# Fitting an antibody to a PIN domain

A lysine juts from a helix of the target, a bacterial PIN domain-containing protein, into a cluster of acidic side chains on an antibody Fv. Both the structures and the binding outcomes described here come from computation, with nothing measured.

Target: MKSVYLIDSVILIDHLNGIKEATDWLLKNSERSVISVISRAEILAGIDQIDLKSTRLFLNTFQCYSIDEKIADKAAELRKKFRWKLPDAFQAAFAELNKISLVTRNTKDFRPEKHAFVFIPYTL

Starting antibody: VH: QVHLQQSGAELMKPGASVKISCKATGYTLTSGAIEWVKQRPGHGLEWLGEIKAGNGSTHYNEKFKGKATFTTDTSSNTAYMQLSSLTSEDSAVYYCSRVNVLRGIYYWGQGTSVTVSS VL: DIVMTQATPSIPVTPGESVSISCRSNKSLEGLPGLTSLYWFLQRPGQSPRLLIFRIDSRASGVPDRFSGSGSGTAFTLRISRVEAADVGIYFCLQDVQEPATFGAGTKLELK

Structure prediction before any mutation:
Amino acid sequence: MKSVYLIDSVILIDHLNGIKEATDWLLKNSERSVISVISRAEILAGIDQIDLKSTRLFLNTFQCYSIDEKIADKAAELRKKFRWKLPDAFQAAFAELNKISLVTRNTKDFRPEKHAFVFIPYTL
Amino acid sequence: QVHLQQSGAELMKPGASVKISCKATGYTLTSGAIEWVKQRPGHGLEWLGEIKAGNGSTHYNEKFKGKATFTTDTSSNTAYMQLSSLTSEDSAVYYCSRVNVLRGIYYWGQGTSVTVSS
Amino acid sequence: DIVMTQATPSIPVTPGESVSISCRSNKSLEGLPGLTSLYWFLQRPGQSPRLLIFRIDSRASGVPDRFSGSGSGTAFTLRISRVEAADVGIYFCLQDVQEPATFGAGTKLELK
């Protein structure tokens, strides 16, 4: 696997809402990007029934990382240390253990000056 | 570059089963969906369903549940569809397709003709 | 199920003319801007379908700009300007918004 980016839910949501910066970033970088089951669940849970098939097909564009015990233990450590909500702690755990960048706009929790795994792809 | 090479089809007898292969070349079969489509004169194109390569997740058109079964073999980079309990209604050309909706990619295999003789 | 209707089964054309092909759904395909999966395909005789338009109005790679898509809600149009002899074949719309995905019956473009 040659992936270098883990795409956070906010970037996927931006694209689904028609934000051009997100679409452009995804088009350029999608072949080197993955998502996690956390983002898959968050996106699918927030989508109306009429959009479910389209959303599933969109998410299927990406390889999707699953949770195992190593990821879970790391997420627990990160949640205790930084008091992140559990979904955010999982995203950070995926990035850290797979040695890839978390691509996000959530700068409140994920500051690139504090956390080397954070990559901010655009500002709005 | 993605290419989908489908197996050749044979004449089949009613009641038999047939398994159609769809081999992907160019990239690993781990992203996007493989969809299956039936084309028959007078009935147009009918979506049979999809399978996500890598985890085996499937979604079937209810009309074809029990008739079609999708599988993948990631080690051979190949998707499969099995049609069971064949009848003359199953005589058609069957396509696999590879979809990447973000990039506007929608490739089709060359089609596999299945003929069920009575 | 969403029914996709292409009311015109065949359109005769002369090369150089412009033509529009209509596709209507019995339910709104309105959704999030990034998700409206309304597609147009061309199937030439003896060939597999070829993608022309995705997301209502986006041209697939390698498709000439004389092909354009438009529409919203329940009504969608494929426009072909300056039709060429190579454009003959059957044009299908597809909705991939709700399960099951469904195709229009097709509109055949033929030379006069």

Numbering runs sequentially along each chain. Antibody residues are marked VH or VL, and unmarked residues are the target's. That lysine, Lys53, pairs with VH Glu35, VH Glu50 and VL Asp96. Nearby, CDR-H3 covers Leu26, Leu27, Leu57 and Phe58, while CDR-L1 lies against Leu16.

## 1. VH Ala33Thr

This CDR-H1 alanine only grazes Leu57 and Asn60, so what does a threonine do? Predicted affinity rises sharply, and the mutation is carried forward. Threonine packs against Leu57 and hydrogen bonds to Asn60. The gain probably comes from placing a small polar group within reach of that amide.

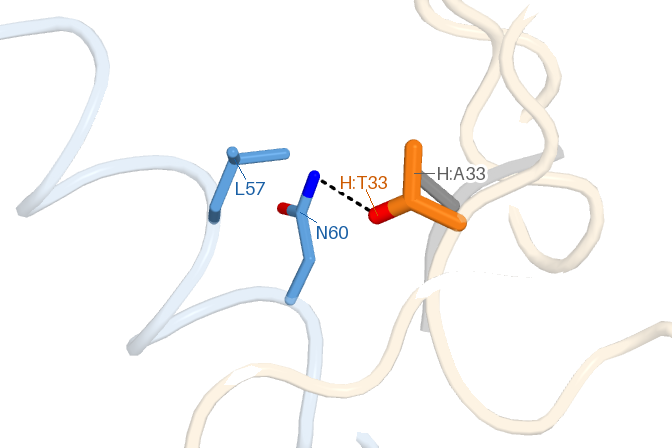
VH Ala33Thr beside Leu57 and Asn60, with the old side chain gray, the new one orange and target residues blue. The close-ups each come from a single predicted structure, whose polar contacts are dashed; a bond that most other predictions lack is treated as absent in the text.

## 2. VH Gly32Thr / VL Leu32Asn / VL Ala101Leu

VH Gly32 brushes Asn60, VL Leu32 rests on Leu16, and VL Ala101 skims Lys53. What if all three change? The variant is predicted to bind far more weakly than the best design so far. It yields no reliable bound structure, so there are no contacts to explain the loss.

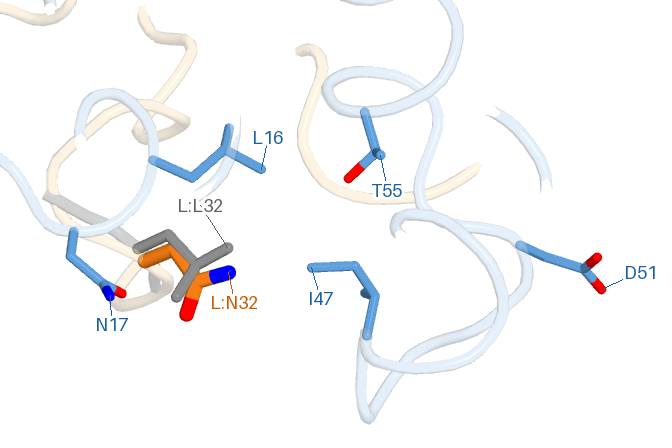
VL Leu32Asn, shown with Leu16, Asn17 and Ile47.

## 3. VH Lys52Met / VH Asn100Val / VL Gln98Val

These polar residues lie against Asn60, Thr61 and Ile50, respectively. Would hydrophobic ones serve better? Predicted affinity falls. The VH replacements keep their partners, but VL Val98 hardly reaches Ile50, and VH Glu35 and VH Trp47 lose hold of Lys53. A loosened lysine pocket may contribute, though no single mutation can be blamed.

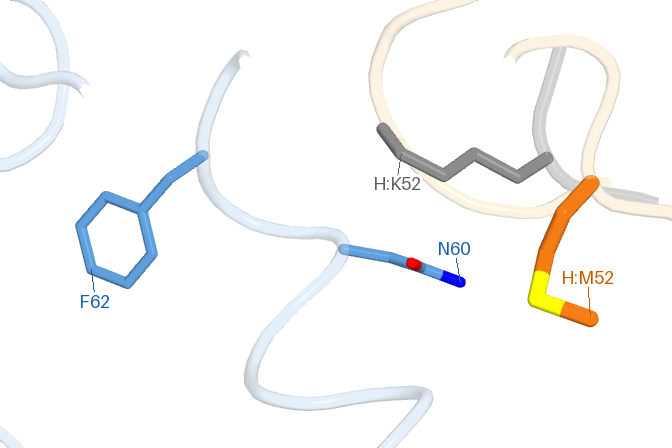
VH Lys52Met near Asn60 and Phe62.

## 4. VH Leu102Phe / VL Gly31Asn / VL Asp96Ser

VH Leu102 sits on Leu26, Leu27 and Thr61, VL Gly31 grazes Asp51, and VL Asp96 pairs with Lys53. How does this exchange fare? Predicted affinity drops steeply. Phenylalanine additionally reaches His15, Ser30 and Phe58, asparagine hydrogen bonds to Asp51, and serine trades the salt bridge for a hydrogen bond. Meanwhile VH Val101 leaves Phe58 and VL Leu32 leaves Leu16, so the new contacts may come at the expense of the surrounding fit.

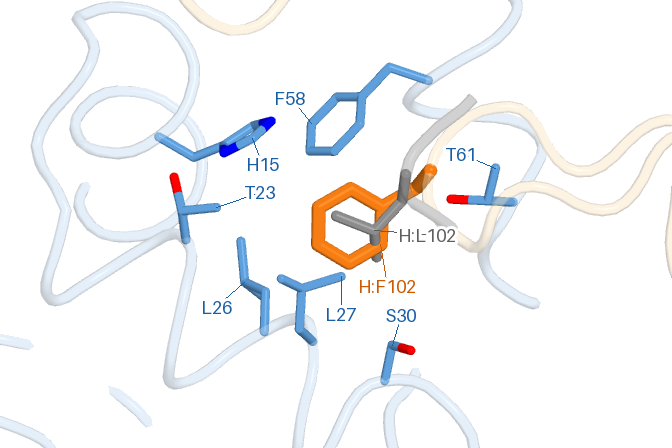
VH Leu102Phe among His15, Leu26, Leu27 and Phe58.

## 5. VL Gly31Lys

What happens when this glycine, at the fringe of Asp51, takes a positive charge? Predicted affinity holds steady, and glycine stays. Lysine packs against Ile50 and Asp51 without forming a salt bridge, while VL Leu32 loses Leu16. The gain and loss may cancel.

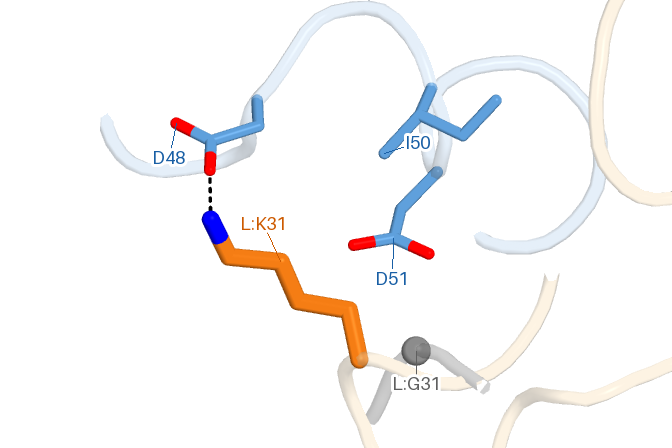
VL Gly31Lys beside Ile50 and Asp51.

## 6. VH Leu102Ile

Can an isomer stand in for the leucine on Leu26, Leu27 and Thr61? This variant is predicted to bind more weakly. Isoleucine picks up Ser30, Phe58 and Phe62 but gives up Leu27, and neighboring VH Arg103 loses its hydrogen bond to Ser30. Branching closer to the backbone probably seats the loop differently, suggesting that shape matters here as well as hydrophobicity.

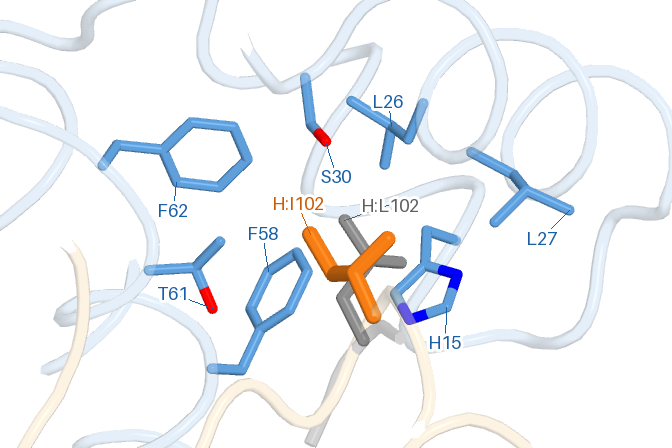
VH Leu102Ile with Leu26, Leu27, Ser30 and Phe58.

## 7. VL Ser37Asp

This CDR-L1 serine makes no lasting contact with the target. Can changing it matter? The variant is predicted to bind more tightly and becomes the best design so far. Aspartate only brushes Ser54. Elsewhere, VH Lys52 regains a hydrogen bond to the Phe62 backbone, while VL Gly34 loses one to Leu16 and VL Leu35 leaves Thr55. These contacts offer no clear explanation.

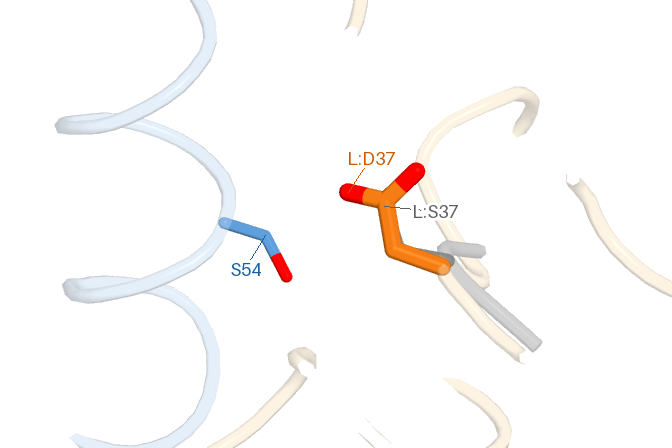
VL Ser37Asp next to Ser54.

## 8. VH Lys52Arg / VH Asn100Thr / VL Leu35Thr

VH Lys52 contacts Asn60 and Phe62, VH Asn100 meets Thr61, and VL Leu35 spans Leu16 and Ser54. What do the replacements bring? A large fall in predicted affinity. Arginine bonds to the backbones of Asn60 and Phe62 but brings its charge close to Arg40. VH Thr100 keeps Thr61, whereas VL Thr35 no longer reaches Leu16. Repulsion and lost hydrophobic packing are both plausible causes, and this variant cannot separate them.

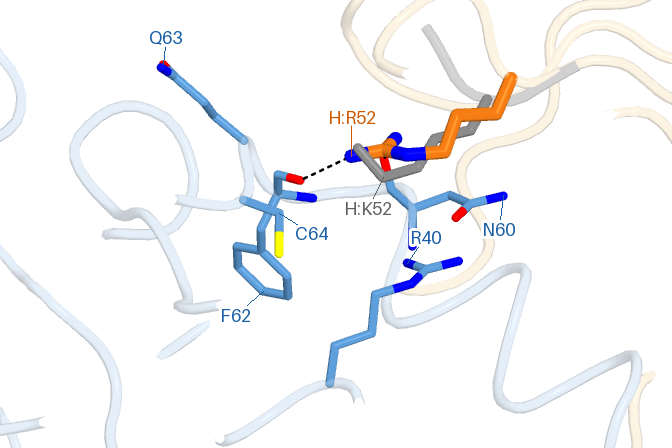
VH Lys52Arg near Arg40, Asn60 and Phe62.

## 9. VL Asp96Leu / VL Val97Lys / VL Glu99Asp

In CDR-L3, VL Asp96 pairs with Lys53 and touches Leu57, VL Val97 bonds to Ser54 through its backbone, and VL Glu99 packs on Lys53 and pairs with Arg56. What does rearranging the charges do? Predicted affinity rises, and all three mutations are kept.

Leucine packs against Lys53 and Leu57. The new lysine lies along Ile50 and forms a salt bridge with Asp51, and aspartate pairs with both Lys53 and Arg56. The loop also makes backbone hydrogen bonds to Lys53 and Ser54. Together the mutations seem to match the target's alternating charges better, although their separate shares are unknown.

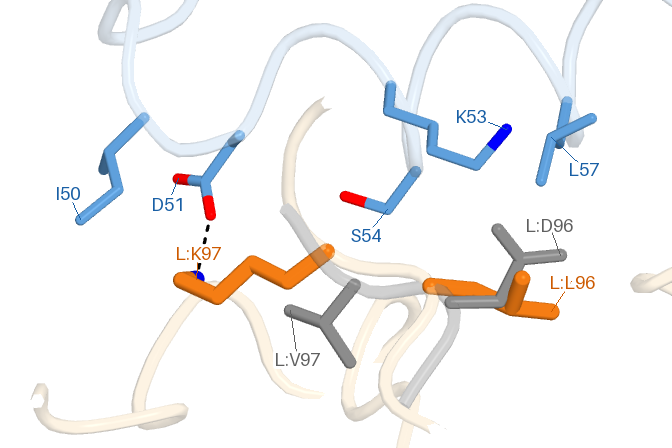
VL Val97Lys and VL Asp96Leu with Ile50, Asp51, Lys53, Ser54 and Leu57.

## 10. VH Ser31Ile

Does a larger side chain help at this CDR-H1 position, which has no steady partner? Predicted binding is about the same, so serine remains. Isoleucine just skims Asn60, Thr61 and Gln63, probably burying too little surface to count.

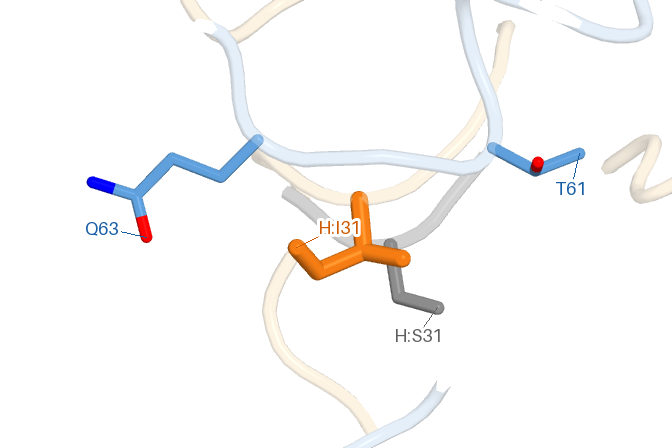
VH Ser31Ile near Thr61 and Gln63.

## 11. VH Thr33Ser

Threonine packs on Leu57 and hydrogen bonds to Asn60. What if its methyl group goes? Predicted affinity hardly moves, and threonine is retained. Serine gives up the packing but keeps the hydrogen bond, which points to the hydroxyl as the source of the earlier gain over alanine.

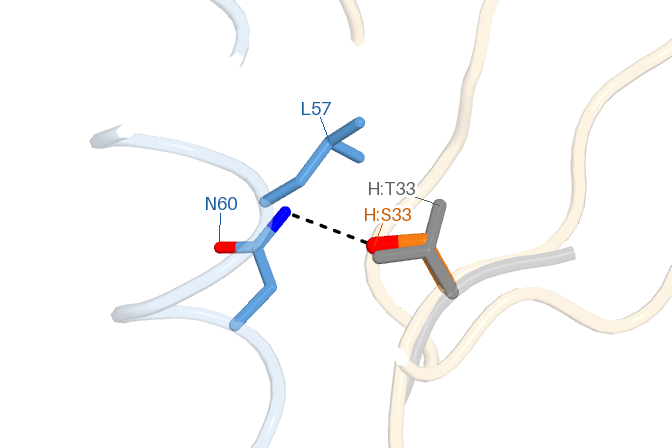
VH Thr33Ser with Leu57 and Asn60.

## 12. VH Asn100Asp

How does a negative charge fare where asparagine rests on Thr61? It makes no real difference to predicted binding and is not adopted. Aspartate eases away from Thr61 as VH Leu102 takes up that contact, and VH Arg103 loses its bond to the Leu27 backbone. With no salt bridge formed, the charge seems to add little.

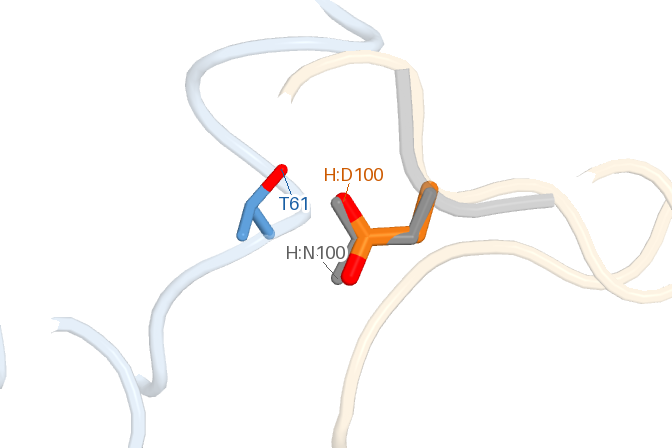
VH Asn100Asp beside Thr61.

## 13. VH Ile105Arg

This CDR-H3 isoleucine has no steady contact with the target. Can a long arginine find one? The variant is predicted to bind about as well, and isoleucine stays. Arginine finds no lasting partner either, so the position probably lies outside the interface.

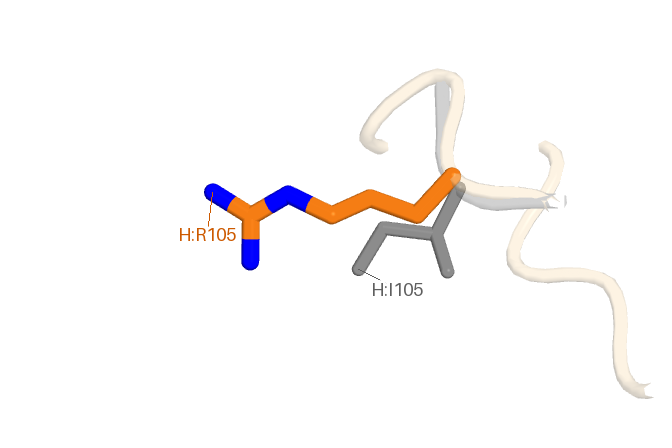
VH Ile105Arg, with no target residue close enough to draw.

## 14. VL Gly31Arg

Glycine still only grazes Asp51. Would arginine differ from the lysine tried earlier? Predicted affinity is again unchanged, leaving glycine in place. Arginine does form a salt bridge with Asp51, but VL Leu32 loses Leu16 and VL Leu35 loses Asp51. Once more, a side chain here appears to gain contacts at its neighbors' expense.

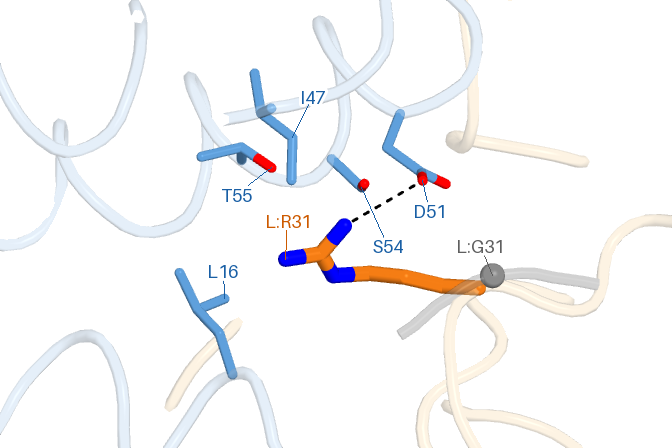
VL Gly31Arg with Leu16 and Asp51.

## 15. VH Lys52Asn

This CDR-H2 lysine packs on Asn60 and now lies near the like charge of Arg40. What does a neutral residue do? Predicted binding stays level, and lysine is kept. Asparagine removes the charge pairing and both packs against and hydrogen bonds to Asn60. Any repulsion from the lysine therefore seems mild.

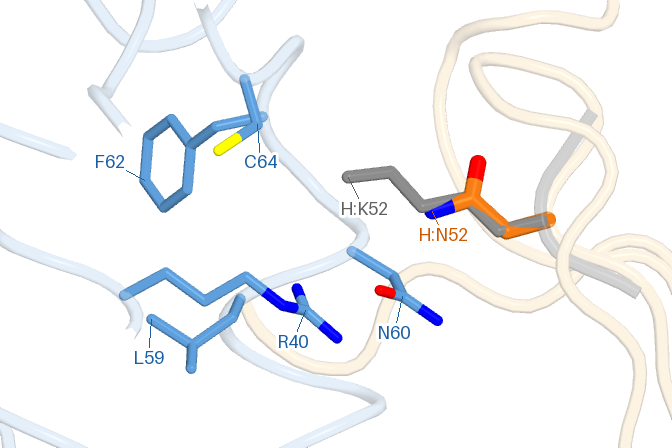
VH Lys52Asn near Arg40 and Asn60.

## 16. VH Ser31Ile / VH Lys52Tyr / VH Arg103Leu

VH Ser31 has no steady partner, VH Lys52 sits by Asn60 and Arg40, and VH Arg103 bonds to Leu27, Ser30 and Glu31. What follows from making all three more hydrophobic? Predicted affinity is much as before, and the variant is set aside. Isoleucine packs on Gln63 and tyrosine on Arg40 and Asn60. Leucine scarcely touches the arginine's former partners, and VH Glu35 loses its salt bridge to Lys53. New packing may offset the lost polar bonds.

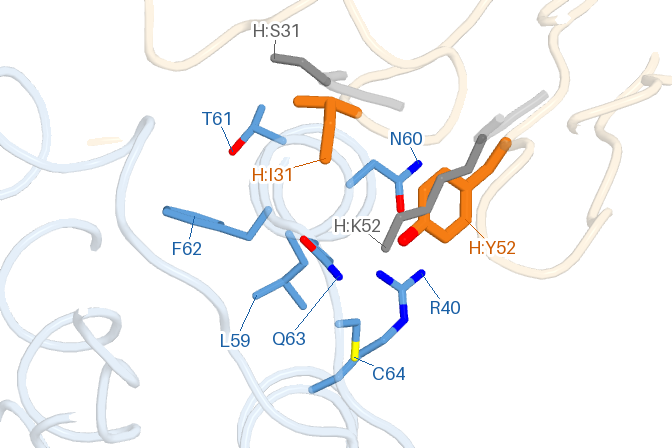
VH Lys52Tyr and VH Ser31Ile with Arg40, Asn60 and Gln63.

## 17. VL Leu32Trp

What does a large ring do in place of the leucine on Leu16? Predicted binding is essentially unchanged, so leucine stays. Tryptophan keeps Leu16 and extends to Asn17 and Ile47. This edge seems to have room for bulk without rewarding it.

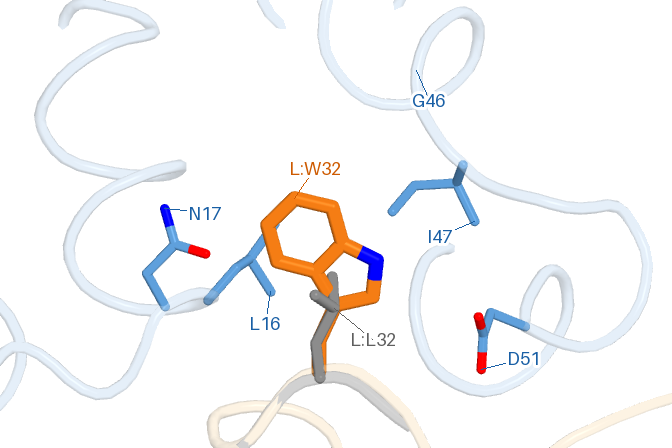
VL Leu32Trp beside Leu16, Asn17 and Ile47.

## What the target wants

The best design overall is variant 9, which carries VH Ala33Thr and VL Ser37Asp / Asp96Leu / Val97Lys / Glu99Asp. It has a confidently modelled interface and is predicted to bind far more tightly than the starting antibody.

Final antibody: VH: QVHLQQSGAELMKPGASVKISCKATGYTLTSGTIEWVKQRPGHGLEWLGEIKAGNGSTHYNEKFKGKATFTTDTSSNTAYMQLSSLTSEDSAVYYCSRVNVLRGIYYWGQGTSVTVSS VL: DIVMTQATPSIPVTPGESVSISCRSNKSLEGLPGLTDLYWFLQRPGQSPRLLIFRIDSRASGVPDRFSGSGSGTAFTLRISRVEAADVGIYFCLQLKQDPATFGAGTKLELK

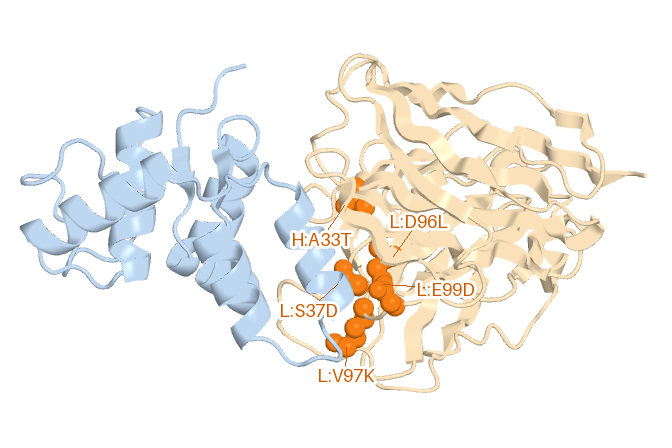
The final complex, with the target pale blue, the antibody pale orange and side chains that differ from the start as orange spheres.

The predictions favor a small hydroxyl side chain at VH 33, facing Asn60. Around Lys53 and Arg56, the best design places acids at VH 35, VH 50 and VL 99, with VH Trp47 and VL Leu96 packing against the lysine and VL Lys97 answering Asp51. That CDR-L3 arrangement is supported only as a set. Aspartate is also favored at VL 37, for unclear reasons.

The hydrophobic patches are covered by VH Val101 on Leu57 and Phe58, VH Leu102 on Leu26 and Leu27, and VL Leu32 and VL Leu35 on Leu16. The predictions argue against isoleucine at VH 102. Phenylalanine there, arginine at VH 52 and small polar residues at VL 32 or VL 35 also deserve caution, though each appears only within a combination predicted to bind much more weakly. Extra bulk or charge at VH 31, VH 105 and VL 31, like tryptophan at VL 32, brings no predicted gain.